# Substitutions in a minibinder against an EthD domain-containing protein

A leucine on a helix of the target, an EthD domain-containing protein, stood out at this site because side chains from both the first and second helices of a 74-residue minibinder gathered around it. All structures and effects described here came from comparing computed models of the interface, and none was measured.

Target sequence: MTIRTVALLKRRPDITHEQFIERWGQNHAKIFTSLDVTKRNIIRYSQLHVNLQHSKTLNQAGLQVASFDGMVEMEVENLDDFLAIFTDEEFLKIGSPDEDNFLDKTSVQVIVGEAFVKFDRARDV

Starting binder: SIPQKDLRKIVKGLKKPIRHDSVFDAKFAVAYLKLNYEGLGDIDPKLKRLIELMKRFVEQGDRDVVEEVDEVAN

Modelled complex:
């Protein structure tokens, strides 16, 4: 059974949400997926880009909508493969410093678990 | 106790977030150490020392701990 890690991300207070999405979604994704450690240790890397208008609609309807700019999900074989990224030389030299361009590192929240698919509607290609 | 080869590998990995002045990355490195080595029964004193040193960096930003971390593997 593989491990899923989820990180809930907030932007730096001095940039806009749109700047966060561009820097994280375009620039950082290219850097991070180019790293050897990423290709070795991560089975799947996906980003959820918070939609501000949809979030506002749900909030105005009275739902409690969490205040984040993004969510990153990684699938790994084990927690060890995930944690090892953060001592990797290439990640520390170019991956981690790029996060300073968009991420409030003090606000990151992490969820770790296993994912169990209970229903999946197949989509036509 | 921990084999010397494994200890050197751990120390090499722990020094990297300190050298990059990354407290955030250091927290994950501490989690890595705890995951791999605290669950082996009685804790090796060198591993305990490494956890203490990394906590000083995480809590105080004391980058000079990198020399003390390196010395653990000698």
């Amino acid at each position: 059974m593989t491990i899923r890690t989820v990180a809930l991300l907030k932007r730096r207070p001095d940039i806009t949400h749109e700047q966060f999405i561009e820097r994280w979604g375009q620039n950082h994704a290219k850097i991070f997926t180019s790293l050897d450690v990423t290709k070795r240790n991560i089975i799947r890397y996906s980003q959820l880009h918070v939609n501000l208008q949809h979030s506002k609609t749900l909030n105005q309807a009275g739902l409690q909508v969490a205040s984040f700019d993004g969510m990153v999900e990684m699938e790994v074989e084990n927690l060890d493969d995930f944690l090892a990224i953060f001592t990797d030389e290439e990640f520390l030299k170019i991956g981690s410093p790029d996060e300073d361009n968009f991420l409030d590192k003090t606000s990151v929240q992490v969820i770790v678990g296993e994912a169990f698919v209970k229903f999946d509607r197949a989509r036509d290609v | 106790s921990i084999p010397q080869k494994d200890l050197r590998k751990i120390v090499k990995g722990l020094k990297k977030p300190i050298r990059h002045d990354s407290v955030f990355d250091a927290k994950f490195a501490v989690a890595y150490l705890k995951l791999n080595y605290e669950g082996l029964g009685d804790i090796d004193p060198k591993l305990k020392r490494l956890i203490e040193l990394m906590k000083r960096f995480v809590e105080q930003g004391d980058r000079d701990v990198v020399e003390e971390v390196d010395e653990v593997a000698n």

That leucine, target L92, met binder K16, H20 and D25. The binder's helix 2 also lay across target L79, F82, L83 and F86. Each design was compared with the parent sequence, meaning the best one up to that point.

## H20Q and L35R

This variant was predicted to be less able to bind. In helix 1, binder H20 had rested against target L92 and K93, while L35 in helix 2 met target L79 and D80. The new complex could not be modelled reliably, and the effects of the two substitutions could not be separated.

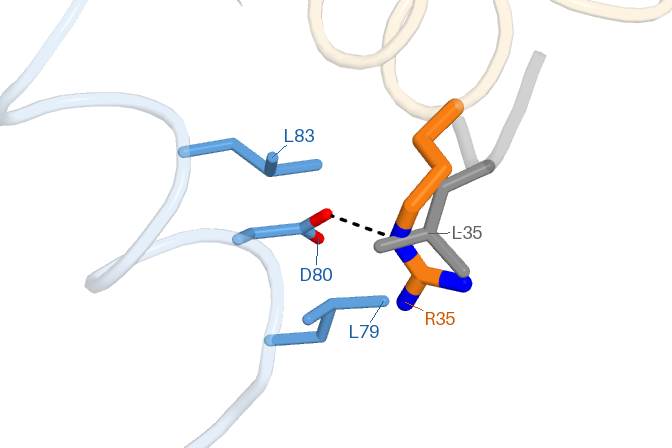
L35R beside target L79, D80 and L83, with the old side chain gray, the new one orange and target residues blue. The close-ups each come from a single predicted structure, whose polar contacts are dashed; the text counts only contacts that most of the models share.

## F24D and L35K

With this pair, the modelled binder held the target far less firmly. Binder F24, in helix 2, had leaned on target K105 and V108. No dependable arrangement emerged, but placing charges at two hydrophobic contacts plausibly made them costly to bury.

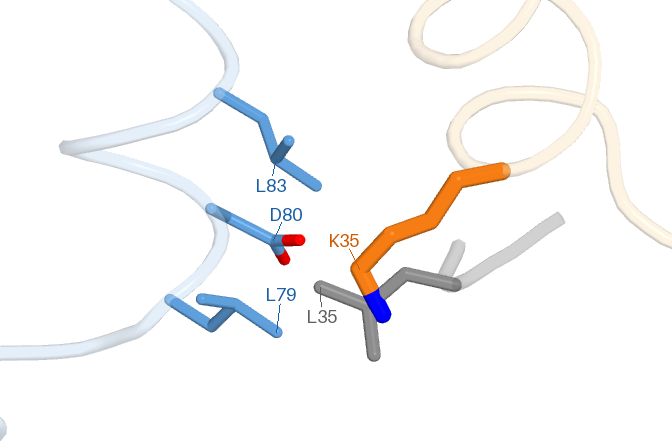
L35K near target L79, D80 and L83.

## D25I

Predicted affinity following D25I turned out far lower. Binder D25, in helix 2, had touched target L92 and hydrogen-bonded to S96, despite lying near the like-charged E99. The variant's placement was uncertain, but isoleucine cannot make that bond, which may explain the loss.

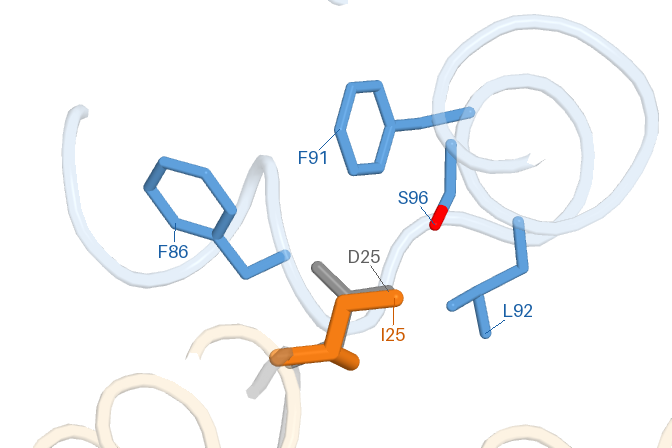
D25I among target F86, F91, L92 and S96.

## F24V

F24V was computed to destabilize the complex, and it gave no trustworthy binding geometry. Valine is short and fits helices poorly, so it may have failed to reach target K105 and V108 as phenylalanine had.

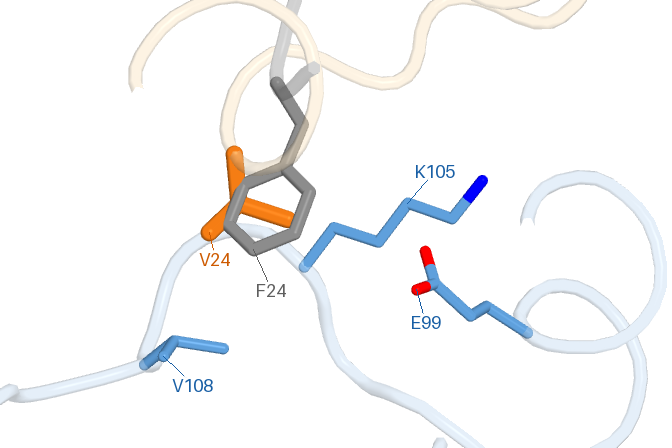
F24V beside target E99, K105 and V108.

## P17I

The P17I variant was predicted to be far better able to bind, and it became the parent sequence. Proline in helix 1 had only grazed target F86 and L92. Isoleucine settled against L92, and binder K12 gained a salt bridge to target E89. Proline lacks the backbone NH that helices use for hydrogen bonding, so the substitution probably steadied the helix while adding hydrophobic contact.

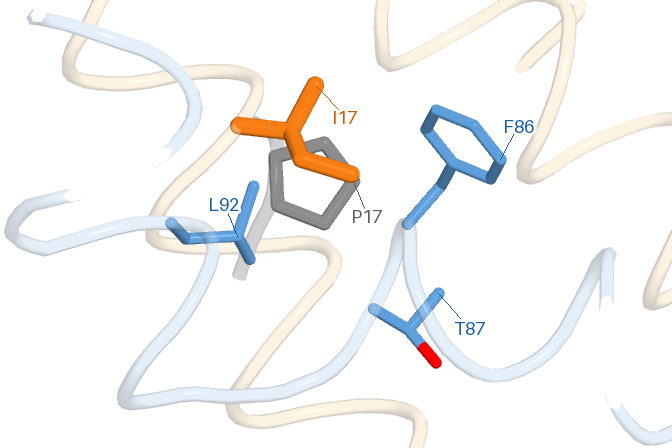
P17I with target F86, T87 and L92.

## F24K

With F24K, the binder was expected to hold the target far less firmly. No reliable complex was obtained, but lysine would have brought a positive charge to where the ring had met target K105 and V108, probably repelling the former and suiting the latter poorly.

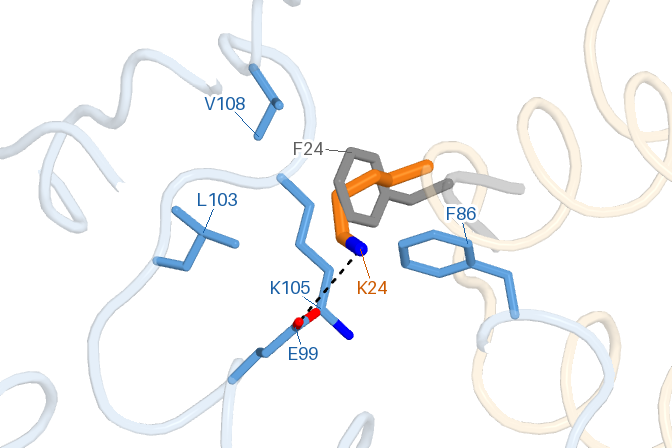
F24K among target F86, E99, L103, K105 and V108.

## F24L

Computed affinity following F24L came out higher, and the substitution was kept. Leucine lay against target K105 and V108 just as phenylalanine had, so the contacts alone did not explain the gain. It may have fitted more comfortably than the ring while reaching farther than valine.

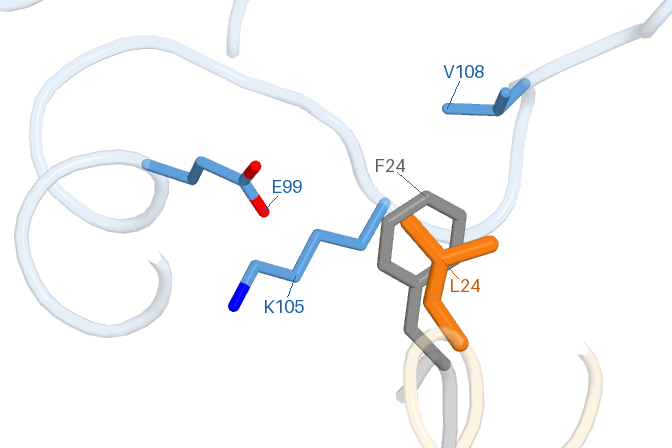
F24L next to target E99, K105 and V108.

## F28L

F28L greatly destabilized the predicted complex. In the parent sequence, binder F28 extended from helix 2 to target F82, F86 and V110. The variant could not be placed with confidence, but leucine was probably too small to replace a ring among those aromatic neighbors.

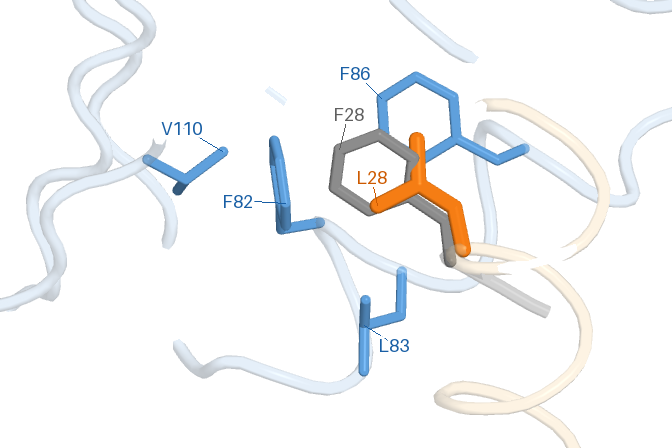
F28L among target F82, L83, F86 and V110.

## R8K and R49K

This pair was predicted to leave the binder far less able to bind. Neither position 8 in helix 1 nor position 49 in helix 3 touched the target consistently, before or after, so the contacts offered no explanation.

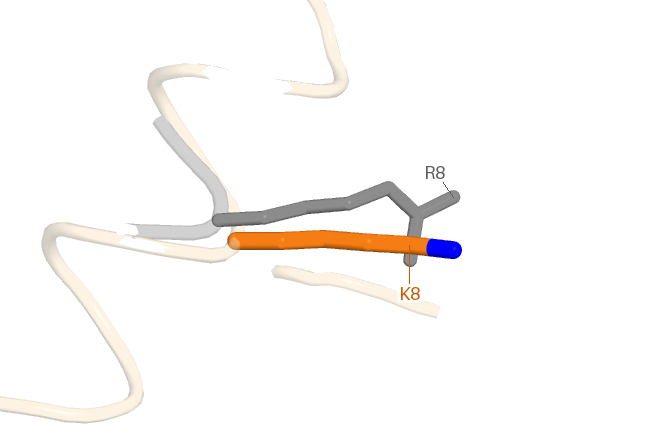
R8K, with no target residue close enough to draw.

## G13V and I17V

With these helix 1 substitutions, the modelled binder held the target far less firmly. Binder V13 pressed on target T87, which glycine had only brushed, and V17 still met target L92. Elsewhere, binder L35 gained contact with target L83, but binder K16 and F28 lost target L92 and V110, respectively. This suggested a shifted fit, for which either valine could have been responsible.

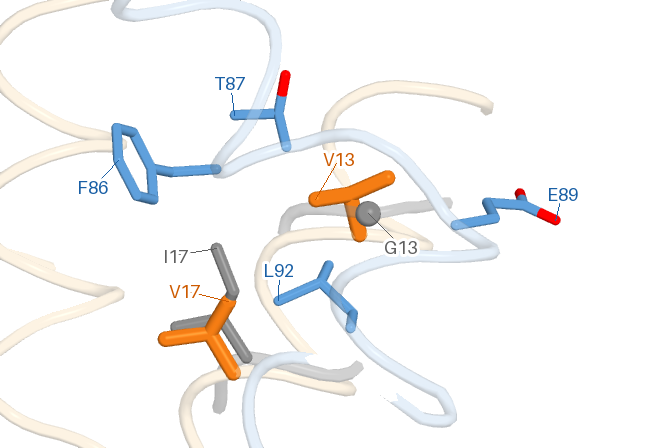
G13V and I17V near target F86, T87, E89 and L92.

## N36L and G39E

Predicted affinity following this helix 2 pair proved higher, and both substitutions entered the parent sequence. Binder N36 had hydrogen-bonded to target D80, which L36 scarcely reached. Binder E39 put a like charge near D80, where glycine had made no lasting contact. These contacts did not account for the gain, though leucine and glutamate both favor helices more than the residues they replaced.

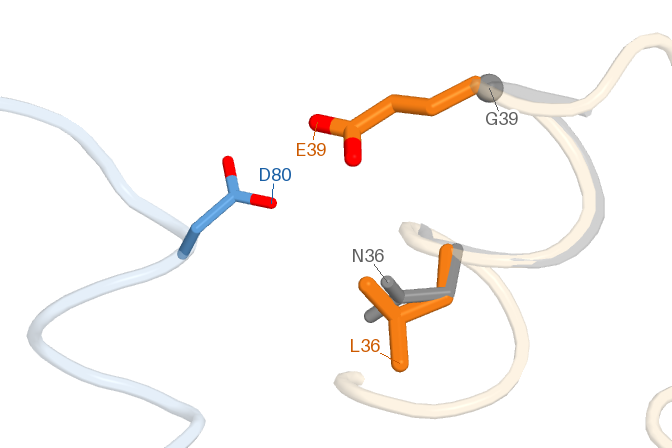
N36L and G39E beside target D80.

## H20Q

H20Q left the computed stability of the complex about the same and was not kept. Binder H20 by now only skimmed target L92. Glutamine hydrogen-bonded to that residue's backbone, and binder K16 picked up target K93, without net benefit. This hinted that L35R had caused the earlier paired loss, although the parent sequence had since changed.

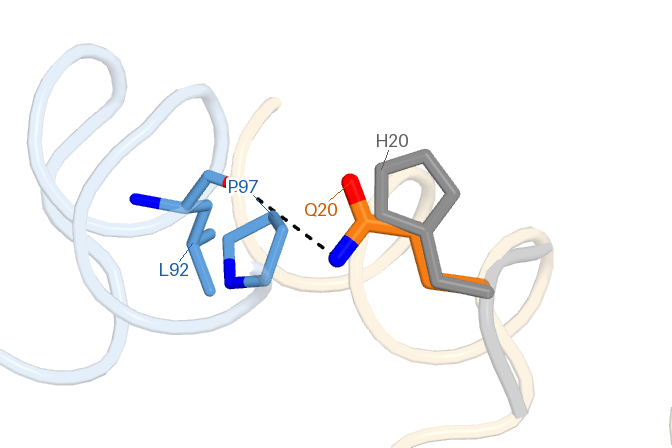
H20Q with target L92 and P97.

## D70E

The D70E variant was predicted to be about as able to bind, so D70 stayed. This helix 4 position had no persistent target contact with either acidic side chain.

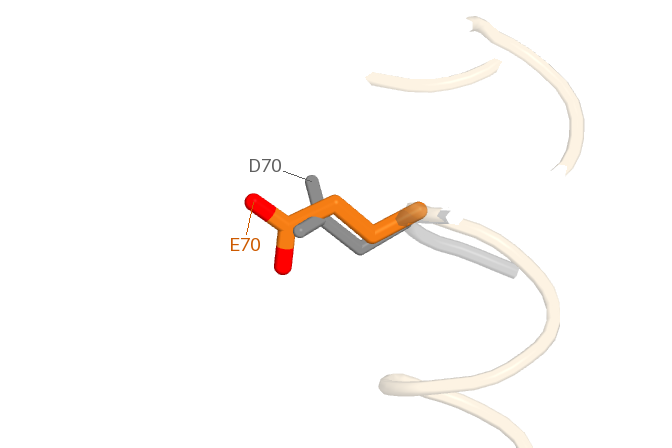
D70E, with no target residue near enough to show.

## G13A

With G13A, the modelled binder held the target about as firmly, and glycine was retained. Alanine rested on target T87, whereas glycine had lightly touched T87 and L92. There seemed to be room for a methyl group but little reward for it.

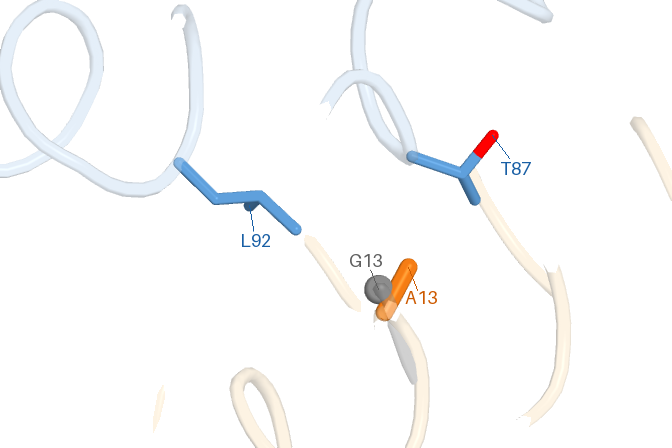
G13A beside target T87 and L92.

## Y32E

Computed affinity following Y32E turned out far lower. Binder Y32, in helix 2, had covered target L83 and A84. Glutamate kept those neighbors and added contact with target T87, including a hydrogen bond. That apparently could not repay the exchange of a broad ring for a charge over nonpolar surface.

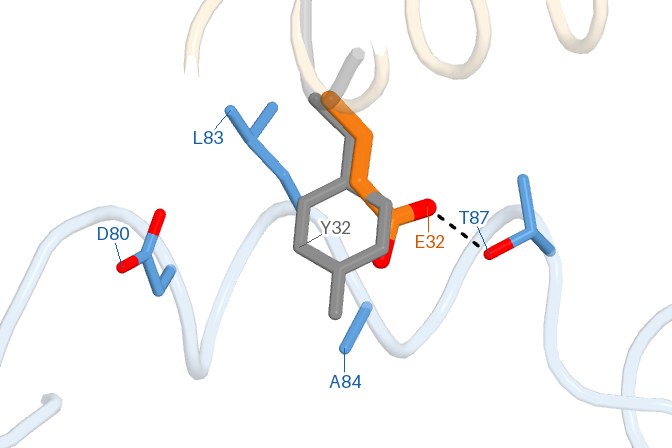
Y32E among target D80, L83, A84 and T87.

## K9R

K9R left the predicted complex about as stable and was not carried forward. From helix 1, lysine and arginine alike only grazed target T87, and the charge was conserved.

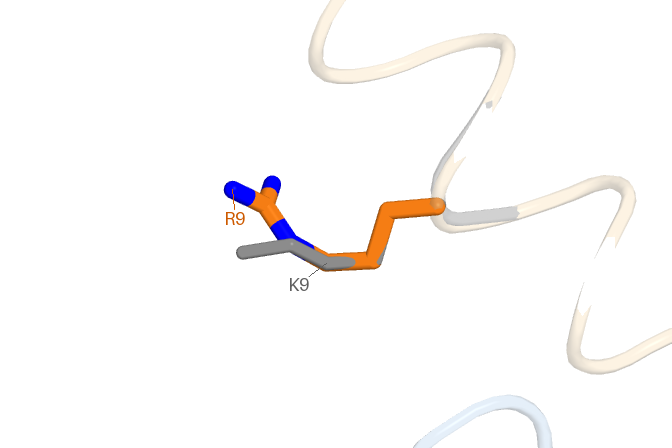
K9R, with no target residue within drawing range.

## D25L

The D25L variant was predicted to be less able to bind. Leucine found target F86 but gave up the contact with L92 and the hydrogen bond to S96. Together with D25I, this suggested that the polar bond was worth more than relief from the charge of target E99.

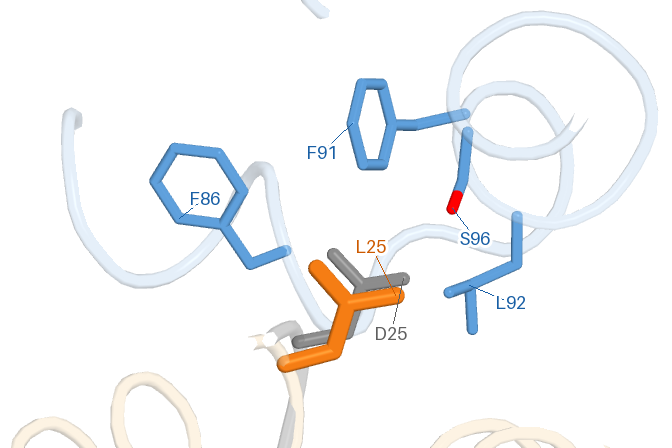
D25L near target F86, F91, L92 and S96.

## What the predictions favored

The best design carried P17I, F24L, N36L and G39E, and its predicted binding was far better than that of the start, with a confidently modelled interface.

Final binder: SIPQKDLRKIVKGLKKIIRHDSVLDAKFAVAYLKLLYEELGDIDPKLKRLIELMKRFVEQGDRDVVEEVDEVAN

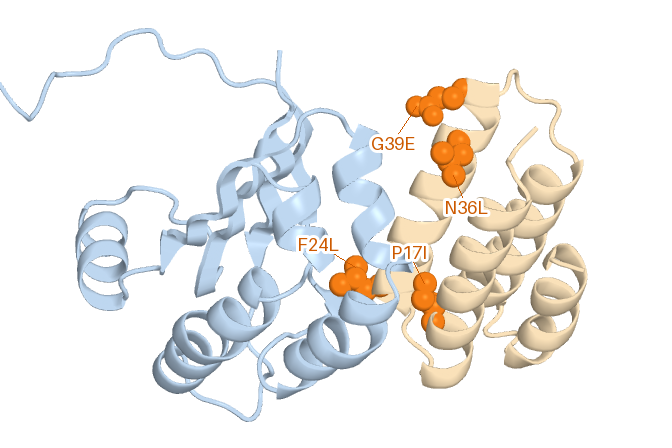
The whole final complex, with the target pale blue, the binder pale orange and side chains that differ from the start as orange spheres.

The predictions favored a largely hydrophobic face on binder helix 2. It had leucine at 24 against target K105 and V108, phenylalanine at 28 against target F82, F86 and V110, and tyrosine at 32 over target L83 and A84. Binder A31 and L35 completed that face at target L83 and L79, while aspartate at 25 supplied a hydrogen bond to target S96. On helix 1, they favored isoleucine at 17 beside K16 on target L92, with binder K12 paired to target E89. Binder L36 and E39 were favored together but never tested apart.

The predictions disfavored proline at 17, valine or a charge at 24, aliphatic residues at 25, leucine at 28, glutamate at 32 and probably a positive charge at 35. The G13V and I17V pair also fared poorly, as did R8K with R49K, so even conservative substitutions away from the interface could not be assumed harmless.